# Refining a minibinder against thioredoxin

The target was thioredoxin from Actinomycetota.

Target sequence: MGLRSIDSPRRRPAPTTAHLTDSAGVTHVLTLEPRTLIVAVKSNCDGCRPFVEDLSIEFSDWRLIVVTRDPKPPEAGHRTVWFAPELMDDLEVVSAPFFVALDGSPLNVVTEGVVFAPEQVAREISEF

Starting binder sequence: LKITKYSKIENIHYEDGNIYFKVDGEKYKLEIKRKIRSVGNEFLSQEEILKEILNDLGFKIKLTKIKN

Backbone model:
Amino acid sequence: MGLRSIDSPRRRPAPTTAHLTDSAGVTHVLTLEPRTLIVAVKSNCDGCRPFVEDLSIEFSDWRLIVVTRDPKPPEAGHRTVWFAPELMDDLEVVSAPFFVALDGSPLNVVTEGVVFAPEQVAREISEF
Amino acid sequence: LKITKYSKIENIHYEDGNIYFKVDGEKYKLEIKRKIRSVGNEFLSQEEILKEILNDLGFKIKLTKIKN
Repeated sequence: MGLRSIDSPRRRPAPTTAHLTDSAGVTHVLTLEPRTLIVAVKSNCDGCRPFVEDLSIEFSDWRLIVVTRDPKPPEAGHRTVWFAPELMDDLEVVSAPFFVALDGSPLNVVTEGVVFAPEQVAREISEF
Repeated sequence: LKITKYSKIENIHYEDGNIYFKVDGEKYKLEIKRKIRSVGNEFLSQEEILKEILNDLGFKIKLTKIKN
């Protein structure tokens, strides 16, 4: 069984730091801040393409961080995709596209889920 | 609608709160009423996710067949 409903909002603790590895293999340590939007992507994923290829996509005042478990060489004109398997493990992310919205003090997951397009993410976070 | 692991779901796209797709030449509109998260150790593709949603009566959905 690979899916379950989120029957009611359940705020769960979020990690406060992330190790993000760039295409050169350099790992950056980032303090995760309120209003951070994590979007998980993978290769061979049609629904993921807009998150990587469409640089015009913005999510209001949320900081977007795109992450993956399967690093690929960078492509010109595409958004940075961070290799972040540990962050994805901490957030229990096992599908793509998948979003996790981080907010609050202390930092927590305020909403999350399986999505099919960037517009769906925007809709899901619009009430926060 | 009957979906098996051998079914092909084509033209998956999201528009205005609904997921649209095609199976066996027929077009469908799907509204998912509740948020869904992936669980377990297997990484699921978008098509696999949609197949699971369509086959499990436990998900709160509204499925409409689109006429031409």

Every structure and binding outcome described here was computed, and none was measured.

## Design 1: S38P

On the binder's fourth strand, S38 lay against target V94 and hydrogen-bonded to target S95. The S38P variant was predicted to perform better than the starting design and became the current lead.

Proline gave up those hydrogen bonds and nestled against target L3, F98 and V114, while neighbouring binder R37 gained a hydrogen bond to the backbone of target L91. The nonpolar ring probably suited this hydrophobic patch and may also have stiffened the strand.

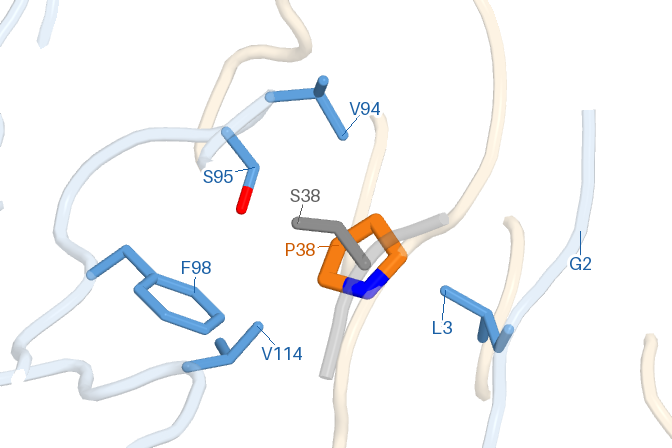
S38P among target L3, V94, S95, F98 and V114, with the old side chain gray, the new one orange and target residues blue. Only one of the repeated predictions is pictured each time, with dashes for its possible hydrogen bonds; only those that persist from model to model count as bonds in the text.

## Design 2: L44M+E52L

Binder loop residue L44 touched target M1 and S95 and made backbone hydrogen bonds with V94 and A96. In the binder's helix, E52 rested on target L3. After L44M+E52L, the predicted affinity was higher, and both swaps were kept.

The new residues had the same partners as the old. Leucine may have been a better neighbour than glutamate for the nonpolar target L3, but neither swap could be credited alone.

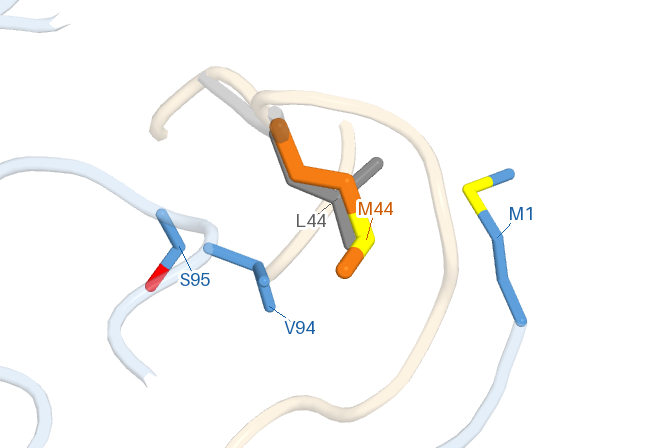
L44M beside target M1, V94 and S95.

## Design 3: G40S+L57F

Binder loop residue G40 only grazed target M1 and V94, and helical L57 had no lasting contact with the target. G40S+L57F produced tighter modelled binding, and this design became the current lead.

S40 remained marginal and F57 stayed off the interface, while binder V39 and E42 lost their contacts with target G2 and M1, respectively. The contacts did not explain the gain.

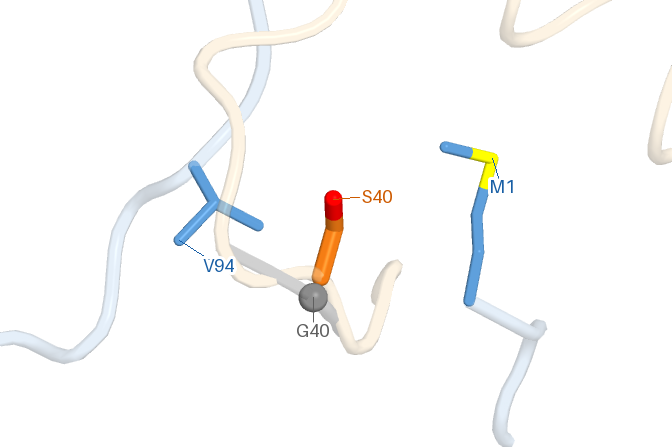
G40S near target M1 and V94.

## Design 4: K35R+S45I

Binder loop residue K35 paired its backbone with target I6, touched I6 and E124, and hydrogen-bonded to T111. In another binder loop, S45 lay against target K42. The prediction flagged K35R+S45I for a large affinity loss, and the pair was dropped.

The variant could not be placed reliably on the target, so its contacts were unknown. Either the broader arginine or the branched isoleucine might have been hard to accommodate.

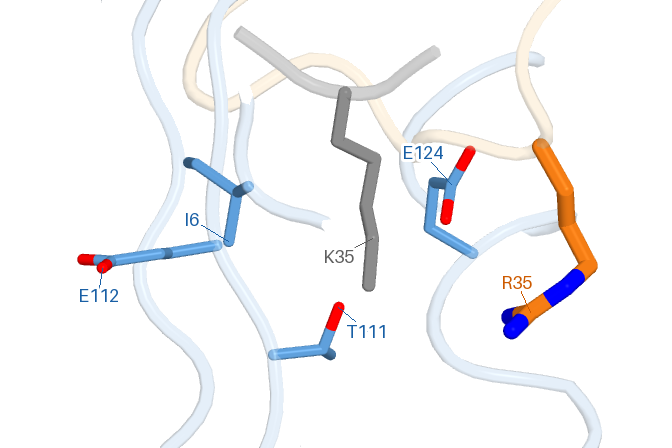
K35R near target I6, T111, E112 and E124, with the variant laid onto the earlier design's pose.

## Design 5: P38E

Binder P38 sat against target V94, F98 and V114. The P38E variant was predicted to perform far worse than the current lead, so proline stayed.

Glutamate touched target L3 and hydrogen-bonded to S95 but lost the proline's hydrophobic partners. Serine had also bonded to target S95, which suggested that this bond was worth less than nonpolar packing. Placing a charge beside the patch probably added to the cost.

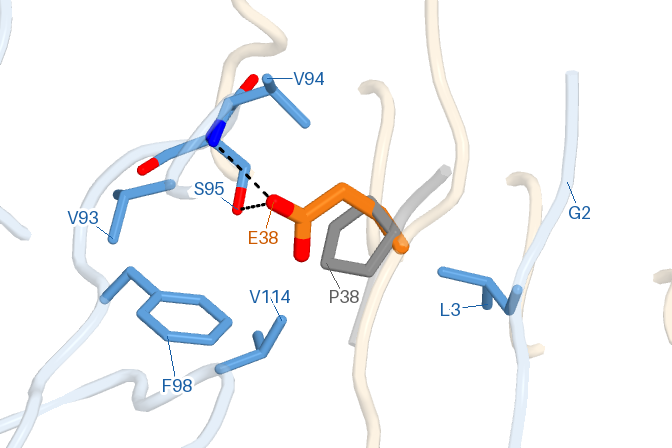
P38E among target L3, V94, S95, F98 and V114.

## Design 6: I32D

On the binder's third strand, I32 only brushed target F116. After I32D, the computed affinity was lower, and the swap was discarded.

Aspartate formed a hydrogen bond with target Q120. That bond may have been too little to repay stripping water from a carboxylate, or aspartate may have supported the strand less well.

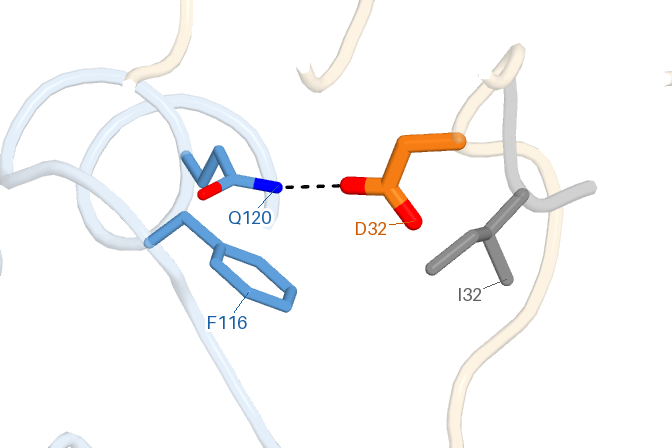
I32D near target F116 and Q120.

## Design 7: M44L+L52E

Binder M44 touched target M1 and S95 and bonded through its backbone to V94 and A96, while binder L52 covered target M1, G2 and L3. M44L+L52E produced essentially unaltered predicted binding, and the current lead was retained.

L44 kept the methionine's contacts, and E52 still reached target M1 and L3. Because this pair reversed design 2, the earlier benefit appeared to be fragile or dependent on the rest of the sequence.

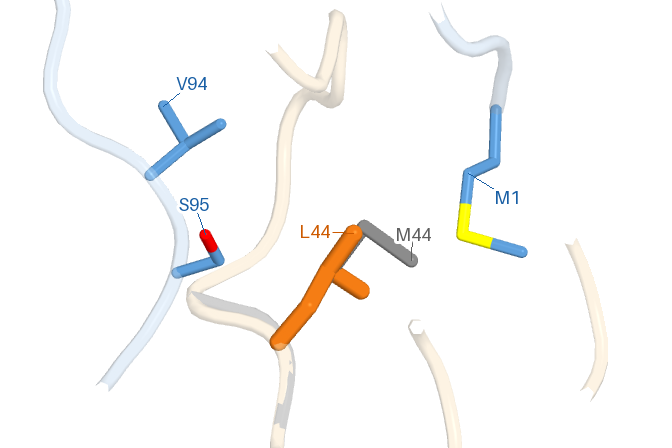
M44L beside target M1, V94 and S95.

## Design 8: Y14S+K35M

On the binder's first strand, Y14 spread across target F116, A117, E119 and Q120 and hydrogen-bonded to R123. Binder K35 engaged target I6, T111 and E124. Y14S+K35M was flagged for a large predicted loss of affinity and was not kept.

Serine reached only target F116. Methionine lost the bond to target T111 but added contacts with F99 and G113, and binder F43 slipped away from target R69 and M88. Removing the broad tyrosine ring was a plausible cause, although the swaps were not tested separately.

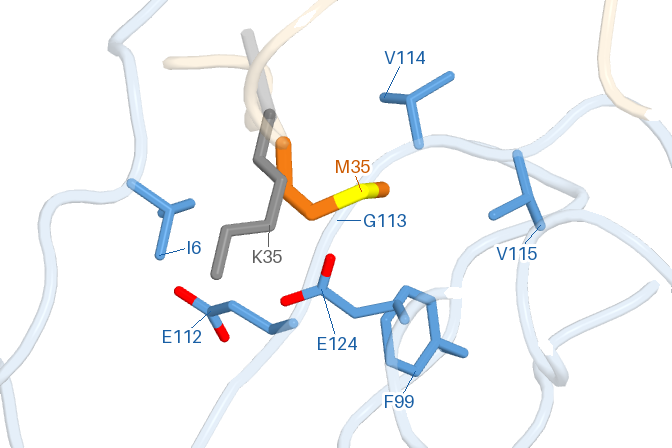
K35M among target I6, F99, G113 and E124.

## Design 9: P38G+F57M

Binder P38 occupied the patch formed by target V94, F98 and V114, whereas helical F57 lay off the interface. The P38G+F57M variant was predicted to perform far worse than the current lead and was set aside.

No dependable arrangement of the complex emerged. Glycine would remove both the packing and the rigidity of proline, in keeping with the other results at position 38, but F57M could also have contributed.

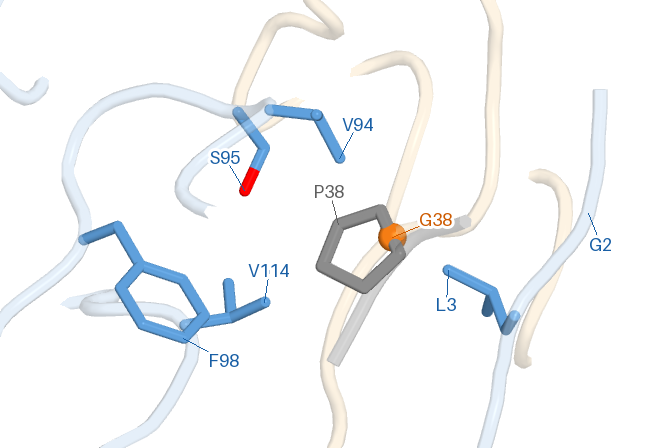
P38G with target L3, V94, S95, F98 and V114.

## Design 10: I32L

Binder I32 made only glancing contact with target F116. After I32L, the expected affinity was about the same, and isoleucine was retained.

Leucine had no persistent target partner. Taken with I32D, this suggested that the position preferred a hydrophobic residue, perhaps for the sake of the binder's own fold.

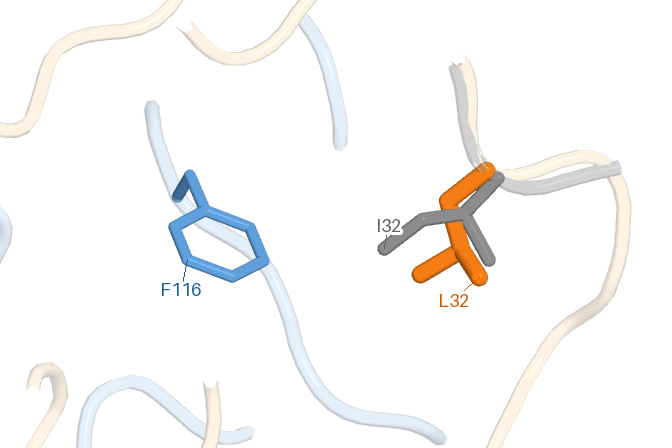
I32L near target F116.

## Design 11: R37F+F43L

Binder strand residue R37 paired its backbone with target R4, touched I6, E92 and F98, hydrogen-bonded to the L91 and E92 backbones, and formed a salt bridge with E112. Binder loop residue F43 lay among target K42, R69, D70, M88, V94, S95 and A96. R37F+F43L produced much weaker modelled binding, and neither swap was kept.

F37 preserved the backbone pairing, but its ring could supply neither the side-chain hydrogen bonds nor the salt bridge. The smaller L43 no longer reached target R69, D70 or M88. Either loss could have driven the result.

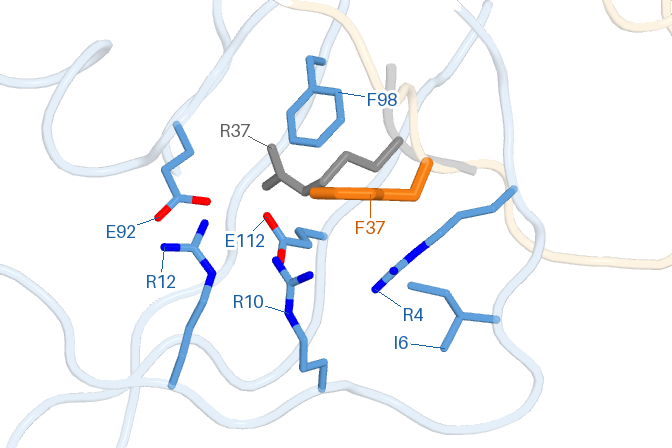
R37F among target R4, I6, E92, F98 and E112.

## Design 12: S45R

Binder S45 rested against target K42. The prediction flagged S45R for an affinity loss, so serine stayed.

Arginine brought a positive charge close to that lysine. Binder M44 also lost its backbone bond to target A96, and binder Q46 lost its bond to the backbone of target G47. Repulsion and added bulk probably unsettled the loop.

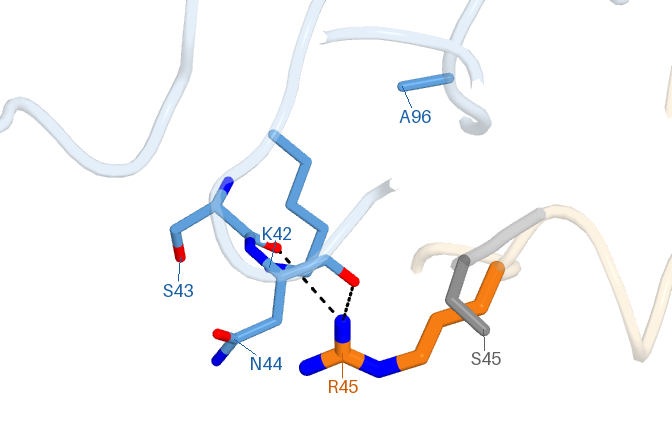
S45R near target K42, S43, N44 and A96.

## Design 13: I36L+I49V

On the binder's fourth strand, I36 touched target L3 and V114 and shared a backbone hydrogen bond with V114. In the binder's helix, I49 touched target S95 and V114. The I36L+I49V variant was predicted to perform better than the current lead and replaced it.

L36 kept the backbone bond and the contact with target L3, while V49 touched only target V114. The reduced packing did not explain the gain, though the reshaped side chains may have let strand and helix settle more comfortably.

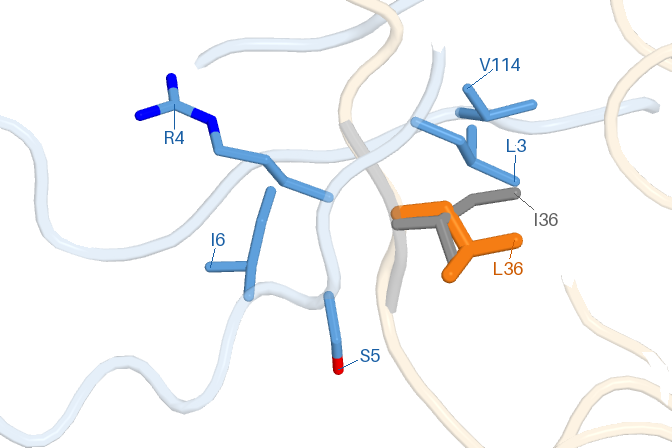
I36L among target L3, R4, S5, I6 and V114.

## Design 14: N11V

Binder loop residue N11 made no regular contact with the target. After N11V, the predicted affinity was lower, and the swap was dropped.

Valine also stayed off the interface, but binder I12 and Y14 both lost contact with target F116. Asparagine adopts backbone shapes that valine disfavors, so it may have helped the loop position these neighbours.

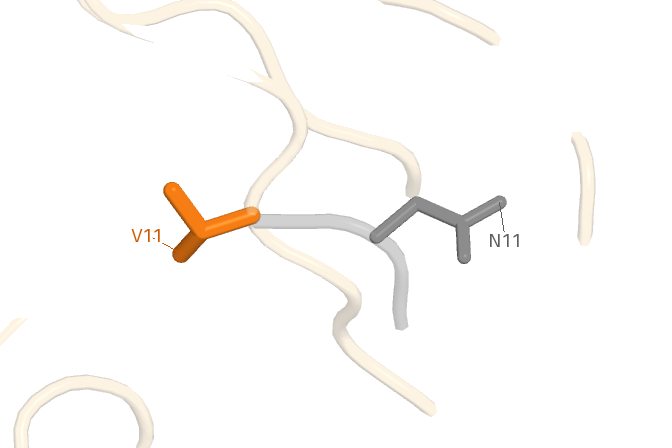
N11V, with no target residue close enough to be drawn.

## Design 15: R34L+S40R

In the binder's loops, R34 formed a salt bridge with target D7, and S40 skimmed target V94. R34L+S40R produced much weaker computed binding, leaving the current lead in place.

Leucine lost the salt bridge and only grazed target S5, while R40 made little contact with target G2 and V94. Binder F43 also lost touch with target D70. The missing charge pair was a likely contributor, but its effect could not be separated from that of the bulky R40.

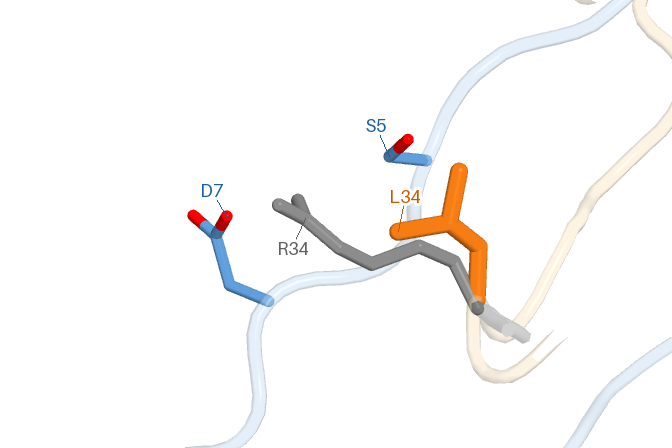
R34L near target S5 and D7.

## Design 16: E42D+M44L

Binder loop residue E42 scarcely reached target V94, while M44 touched target S95 and made backbone bonds with V94 and A96. The prediction flagged E42D+M44L as roughly neutral for affinity, and the pair was not adopted.

D42 remained peripheral, and L44 kept the backbone bonds while also touching target M1. Both swaps preserved side-chain character, which probably explained their tolerance.

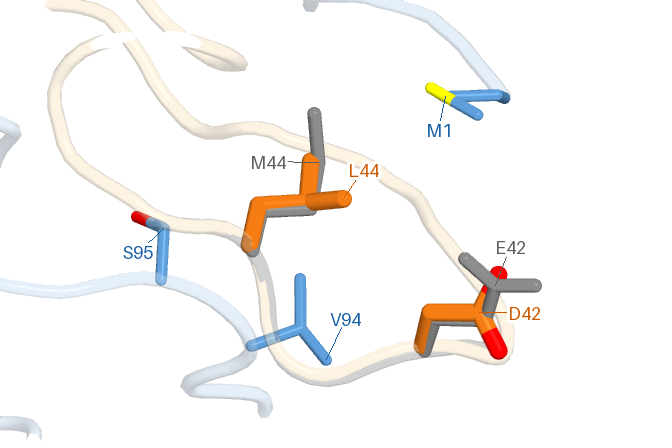
M44L and E42D beside target M1, V94 and S95.

## Design 17: L36F+S45D

Binder L36 touched target L3 and paired its backbone with V114, and binder S45 leaned on target K42. The L36F+S45D variant was predicted to perform worse than the current lead and was discarded.

F36 added a contact with target S5. Despite its opposite charge, D45 formed no salt bridge with target K42, and binder Q46 lost its backbone bond to target A96. The loop may have been disturbed, as with S45R, although crowding by F36 was also possible.

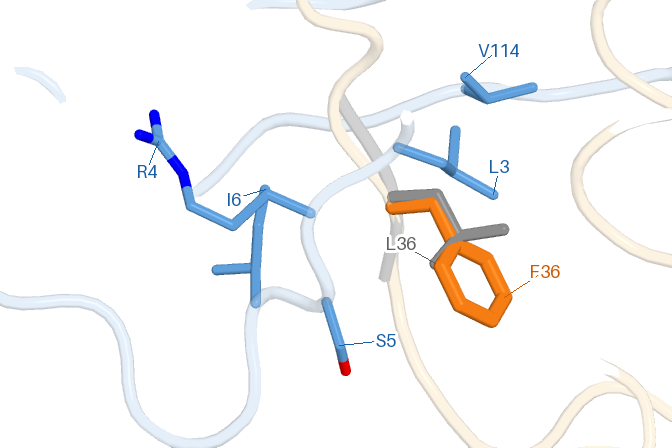
L36F among target L3, R4, S5, I6 and V114.

## Design 18: H13D+M44L

On the binder's first strand, H13 had no consistent target partner, while binder M44 lay along target V94, S95 and A96. After H13D+M44L, the modelled affinity was about the same, and the current lead stood.

D13 remained off the interface, and L44 again preserved the backbone bonds. Position 44 appeared to work mainly through its backbone, with leucine and methionine serving about equally well.

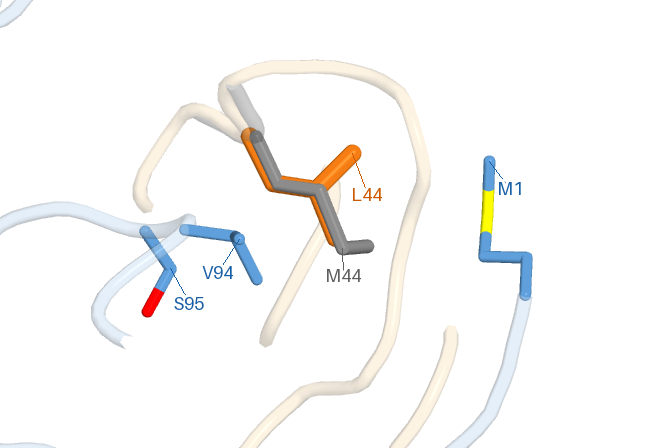
M44L with target M1, V94 and S95.

## The final design and what the target favored

The best design overall was design 13, which carried I36L+S38P+G40S+L44M+I49V+E52L+L57F. It was predicted to bind far better than the starting design, and its interface was modelled with confidence.

Final binder sequence: LKITKYSKIENIHYEDGNIYFKVDGEKYKLEIKRKLRPVSNEFMSQEEVLKLILNDFGFKIKLTKIKN

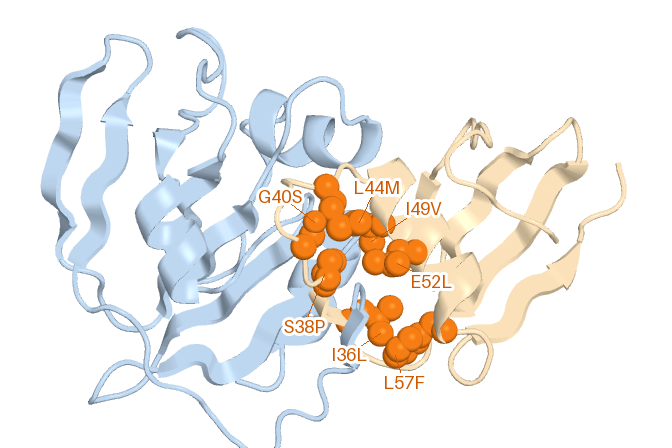
The whole final complex, with the target pale blue, the binder pale orange and the side chains that differ from the start shown as orange spheres.

The predictions favored a binder anchored by backbone hydrogen bonds. Binder residues 35, 36, 37 and 39 paired with target I6, V114, R4 and G2, respectively, and binder residues 44 and 46 held the target's V94 to A96 loop. The clearest side-chain preference was for proline at binder position 38, against target L3, F98 and V114. Aliphatic residues at binder positions 36, 49 and 53 added to that hydrophobic packing.

The favored designs also kept two aromatic binder residues, Y14 beside target F116 and Q120, and F43 reaching target R69 and M88. Binder R34 and R37 met the acidic target residues D7 and E112, with binder K35 between them. Support for these five positions came from contacts and paired swaps, so their individual importance remained uncertain. Elsewhere on the binder, the predictions favored a small serine at 45, asparagine at 11 and a hydrophobic residue at 32, and they accepted leucine or methionine at 44.

The changes to avoid, according to the predictions, were a negative charge at binder position 32 or 38, a bulky positive residue facing target K42, and valine at binder position 11. Paired swaps that trimmed the interface aromatics or removed the salt-bridging arginines also fared poorly.